Interviewer: What surface does this 80-residue minibinder cover on its target, a bacterial DUF4143 domain-containing protein?

Target: MNPKKVYCVDNGVVFVTSPSFTRDEGRRLENMVFAELRRRYSEIFYYNENRKECDFIVVRNSVPQLAIQVCYALTAENRKREVDGLLDALSFFKMGHGLILTYNQHDKFSVGDKTIEALPVSEYFKD

Starting binder: SEEAEAKALFERLKALVEANRDKFPNAELSERKLQLADGKEITGVFSNYVSPDPDDPDRPPKLTRSPDSLRKLIEEVKAQ

Designer: It covers the target's strand around Phe45 and Tyr46, the nearby Ser62 loop, and helical residues Phe34, Phe92 and Phe93. All structures and binding effects here are computed, not measured.

Interviewer: Take Gln35→Asp + Arg59→Lys. Binder Gln35 pairs backbones with target Ser62, while loop residue Arg59 salt-bridges target Glu30 and touches Tyr46. Does this mutant gain or lose affinity?

Designer: Neither; predicted affinity is about unchanged, so the start remains the running best. Asp35 keeps the backbone bond, while Lys59 only grazes target Glu30 and Phe34, suggesting the salt bridge is dispensable.

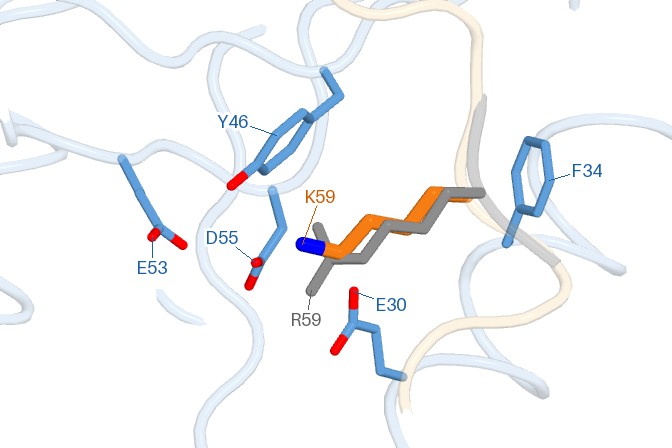
Arg59→Lys, with the old side chain gray, the new one orange, and target residues including Glu30, Phe34 and Tyr46 blue. Here and below, any dashes link polar atoms that lie close in one sampled model; the text goes by what most predictions agree on, which may be fewer bonds.

Interviewer: The binder's strand residue Leu34 rests against target Val59, Ser62, Pro64 and Phe93, and its Ser66 hydrogen-bonds target Glu49. What does Leu34→Val + Ser66→Met do?

Designer: It sharply lowers predicted affinity, leaving no reliable pose. Valine has less reach and methionine lacks the hydroxyl; either could be responsible.

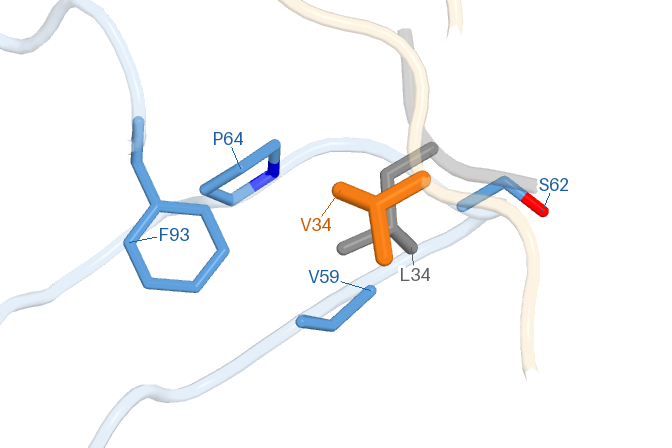
Leu34→Val beside target Val59, Ser62, Pro64 and Phe93.

Interviewer: Binder Ala37 brushes target Phe93 and Lys94. Its strand residue Leu63 lies against target Phe45 and Phe93 and pairs backbones with Tyr46. Is Ala37→Val + Leu63→Ala stickier?

Designer: No, it is predicted to be far less sticky, with no dependable placement. Alanine probably leaves a gap between the phenylalanines, though valine may contribute.

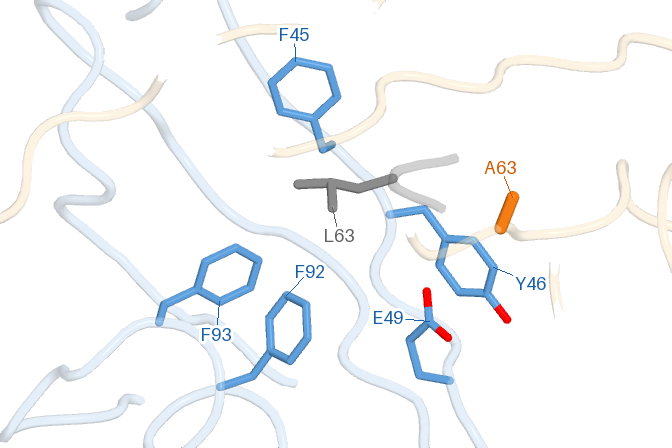
Leu63→Ala laid onto the earlier pose, near target Phe45, Tyr46 and Phe93.

Interviewer: Glu76, in the binder's second helix, has no steady target partner. Does Glu76→Ala improve binding?

Designer: No, predicted binding stays roughly where it was. Alanine makes no lasting contact either.

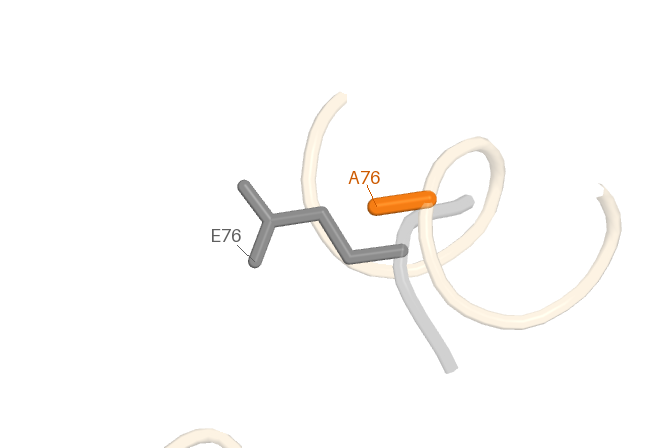
Glu76→Ala, with no target residue close enough to draw.

Interviewer: Does Ser66→Arg, at the binder loop position that hydrogen-bonds target Glu49, gain or lose affinity?

Designer: It loses predicted affinity. The pose is different, with arginine against target Tyr46. Despite its complementary charge, it may be too long to replace serine beside Glu49.

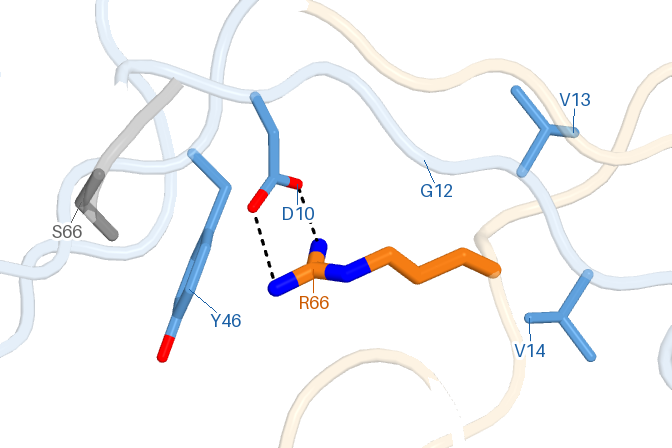
Ser66→Arg, with the old binder laid onto the new pose, near target Asp10, Val13 and Tyr46.

Interviewer: What does Phe24→Tyr + Gln35→Lys do? The binder's Phe24 sits in a loop off the interface, and its Gln35 pairs with target Ser62.

Designer: It raises predicted affinity, making this the running best. Tyr24 stays off the interface and Lys35 keeps the backbone bond. Binder Val45 gains target Phe92, while binder Arg32 and Leu34 lose Ser62 and Val59 respectively. These contacts don't explain the gain or single out either edit.

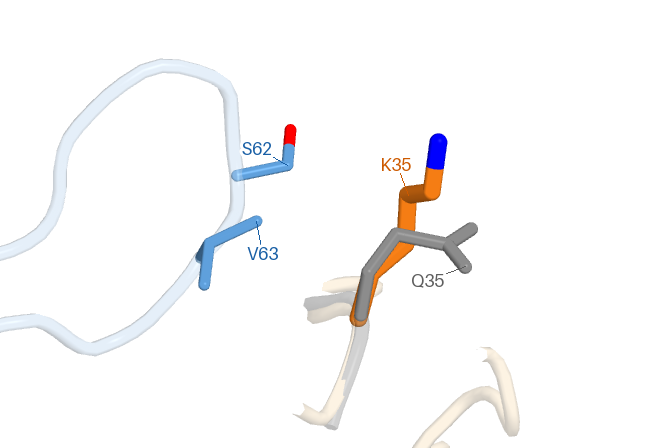
Gln35→Lys beside target Ser62 and Val63.

Interviewer: Binder Glu76 still has no steady partner. Is Glu76→Ala stickier on this background?

Designer: No, it is predicted to be less sticky. The pose shifts, though alanine gains no contact. The cause is unclear, but an edit's effect can evidently depend on its background.

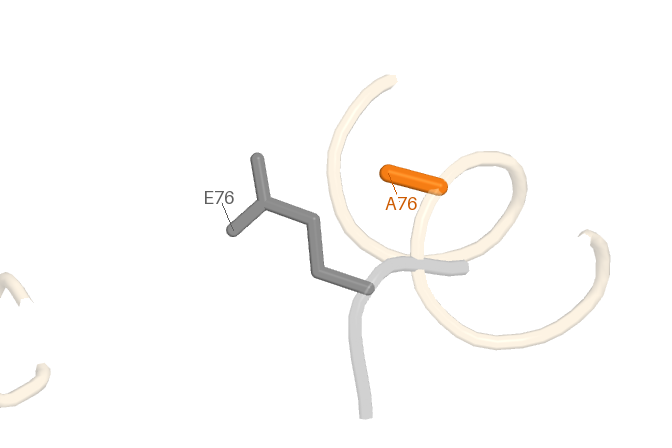
Glu76→Ala, with no target residue within drawing range.

Interviewer: Binder loop residue Thr43 also lacks a steady partner. Does Thr43→Leu help?

Designer: No, predicted binding is far worse. Leu43 stays clear of the target, but binder Leu34 loses target Pro64 and Phe93, and binder Val45 loses Phe92. Other contacts appear around target Ser62 and Pro64, so perhaps the loop repositions the neighboring strands.

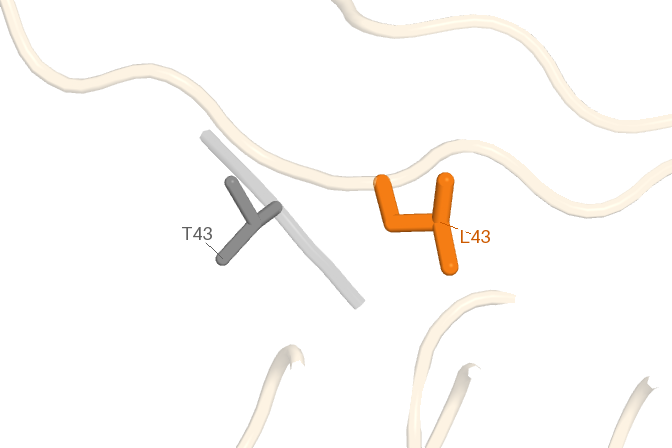
Thr43→Leu, with no target residue near enough to show.

Interviewer: Binder Lys35 pairs with target Ser62. Loop residue Arg65 now salt-bridges target Asp88, hydrogen-bonds Tyr47 and Glu49, and touches Phe92. Does Lys35→Met + Arg65→Tyr gain or lose?

Designer: It loses predicted affinity, and the pose shifts. Both backbone bonds survive, and Tyr65 touches target Phe92 and Phe93, but the Asp88 and Tyr47 links disappear. Losing positive charge at either position could matter.

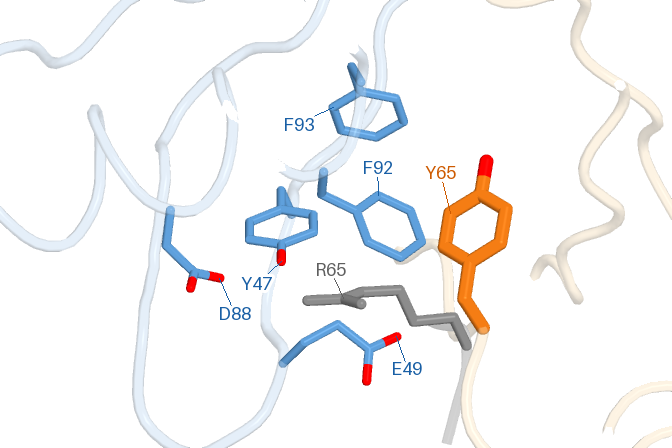
Arg65→Tyr among target Tyr47, Glu49, Asp88, Phe92 and Phe93.

Interviewer: What does Leu63→Gln + Lys72→Leu do? Binder Leu63 meets target Phe45 and Phe93; helical Lys72 has no steady partner.

Designer: Predicted affinity falls steeply, and no trustworthy pose emerges. A polar amide probably suits those aromatic rings poorly, although the helix edit may also matter.

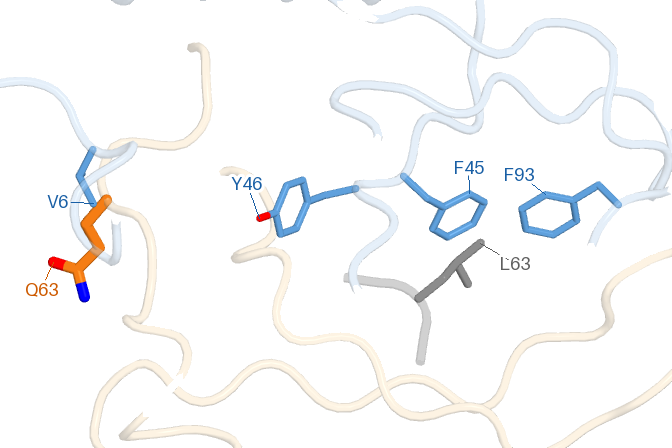
Leu63→Gln laid onto the earlier pose, near target Phe45, Tyr46 and Phe93.

Interviewer: Is Leu63→Ile + Thr64→Ser stickier? Binder Leu63 contacts those same rings, and neighboring Thr64 hydrogen-bonds target Glu49.

Designer: No, it is expected to be less sticky. Ile63 keeps leucine's partners, but Ser64 only skims Glu49. The lost hydrogen bond or isoleucine's different branching could explain it.

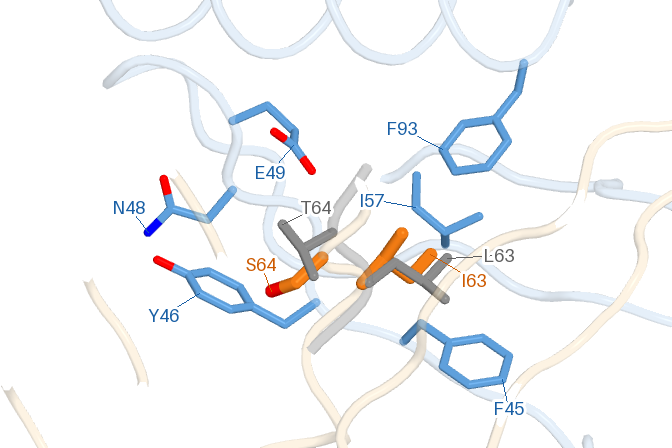
Leu63→Ile + Thr64→Ser near target Phe45, Tyr46, Glu49 and Phe93.

Interviewer: Does Asp56→Pro, at a binder loop position without steady target contact, improve binding?

Designer: Yes, predicted binding improves, and this becomes the running best. Pro56 has no partner itself. Binder Leu34 and Leu36 gain target Val59 and Pro64 respectively, while binder Ile42 and Val45 lose Phe93 and Phe92. Proline may stiffen the loop in a useful shape.

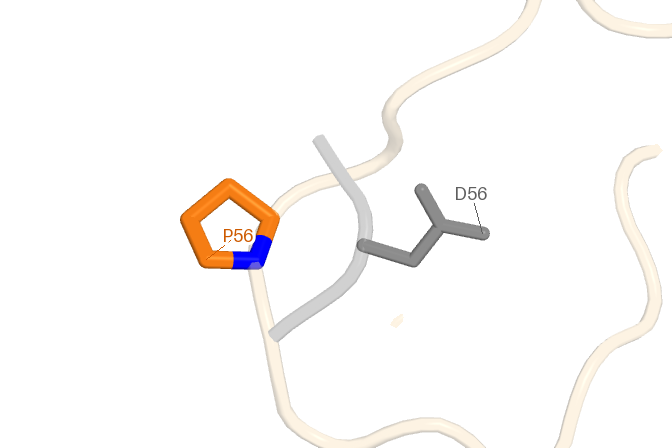
Asp56→Pro, with the old binder laid onto the new pose and no target residue close enough to draw.

Interviewer: Binder Asp58 grazes target Asn31 and Phe34, while Leu63 holds its place by target Phe45 and Phe93. Does Asp58→Tyr + Leu63→Met gain or lose?

Designer: It loses predicted affinity. Tyr58 settles against Phe34 and Met63 keeps leucine's partners, but binder Pro57 loses its backbone hydrogen bond to target Arg38. Tyrosine may disturb the loop, or flexible methionine may fit less snugly.

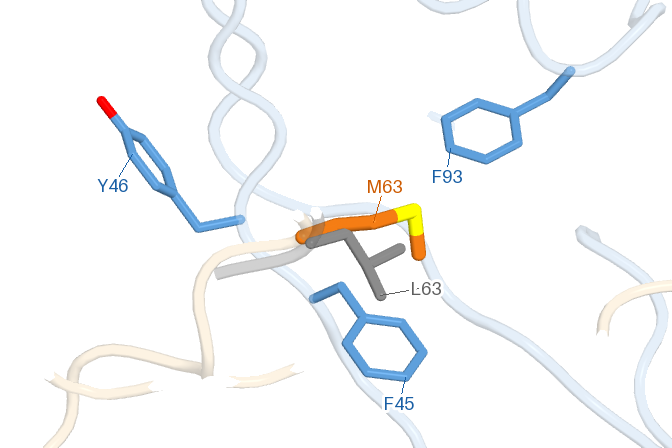
Leu63→Met beside target Phe45, Tyr46 and Phe93.

Interviewer: What does Leu34→His + Leu63→Tyr do? Both binder leucines touch target Phe93, with Leu34 also meeting Val59 and Ser62, and Leu63 meeting Phe45.

Designer: It greatly lowers predicted affinity. His34 hydrogen-bonds target Glu43 and Tyr63 adds target Tyr47 and Phe92, but His34 misses Phe93, and the bond to target Arg38 goes. The added contacts may not compensate for putting polar rings in a greasy patch.

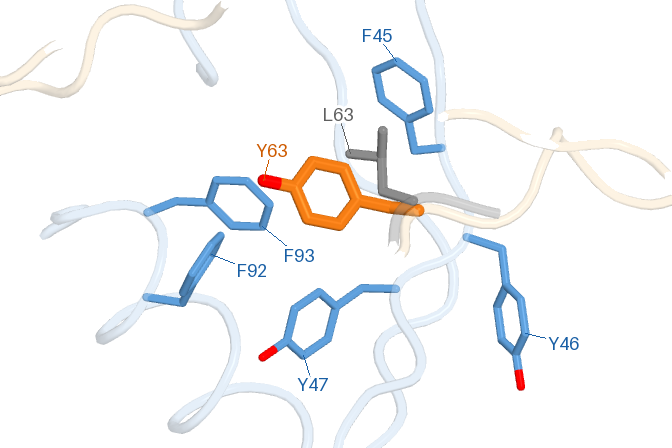
Leu63→Tyr among target Phe45, Tyr46, Tyr47, Phe92 and Phe93.

Interviewer: Binder Pro60 nestles among target Phe34, Ile44, Phe45, Tyr46 and Phe56, and its Lys62 lies along target Tyr46 and Asn48. Is Pro60→Val + Lys62→Pro stickier?

Designer: No, it is predicted to be much less sticky. The pose shifts: Val60 keeps those partners and adds target Tyr7, while Pro62 hardly reaches Tyr46. Proline may distort the binder's strand, and valine may loosen the preceding loop.

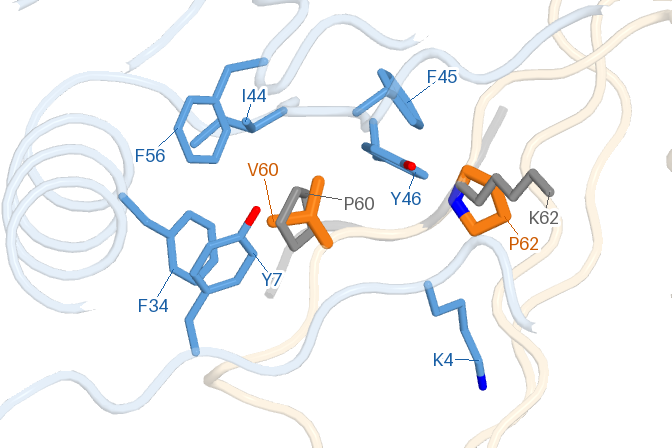
Pro60→Val + Lys62→Pro near target Tyr7, Phe34, Phe45, Tyr46 and Phe56.

Interviewer: Binder loop residue Pro52 has no steady partner. Its Arg65 now just touches target Phe92 and bonds through its backbone to Glu49. Does Pro52→Lys + Arg65→Lys improve binding?

Designer: Yes, predicted binding improves, so both edits carry forward. Lys52 stays off the interface and Lys65 keeps arginine's contacts, which leaves the gain unexplained.

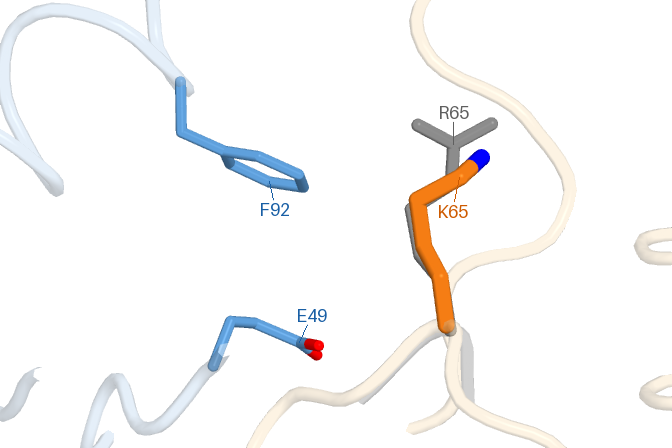
Arg65→Lys beside target Glu49 and Phe92.

Interviewer: Which design is best overall?

Designer: That one, carrying Phe24→Tyr + Gln35→Lys + Pro52→Lys + Asp56→Pro + Arg65→Lys. It is predicted to bind far better than the start, with a confidently modelled interface.

Final binder: SEEAEAKALFERLKALVEANRDKYPNAELSERKLKLADGKEITGVFSNYVSKDPDPPDRPPKLTKSPDSLRKLIEEVKAQ

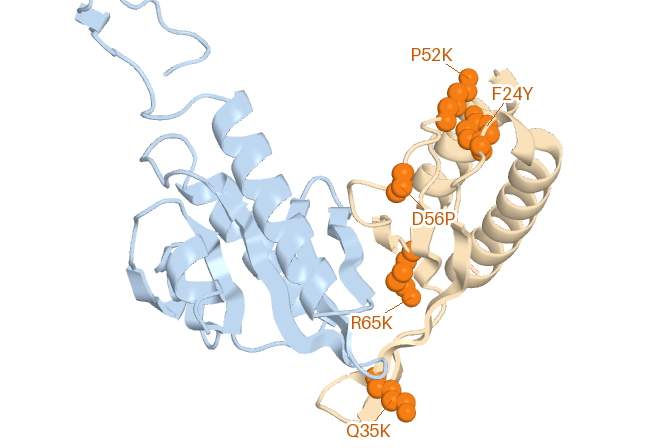
The final complex, with the target pale blue, the binder pale orange, and side chains changed from the start as orange spheres.

Interviewer: What does this target want from a binder?

Designer: The predictions favor binder leucines at 34, 36 and 63 around target Phe93, and Pro60 among the aromatics around target Phe34 and Tyr46. Backbone bonds link binder 35 to target Ser62, 61 and 63 to Tyr46, and 65 to Glu49. On the binder's polar margins, they favor keeping Arg32 by target Glu43, Lys62 by Asn48 and Thr64 by Glu49, with lysine at 35 and 65 and proline at 56.

They disfavor leucine at 43, arginine at 66, and mutants that replace Leu34, Leu63 or the Pro60 and Lys62 pair, though those replacements never come singly. Extra contacts alone do not ensure better predicted binding.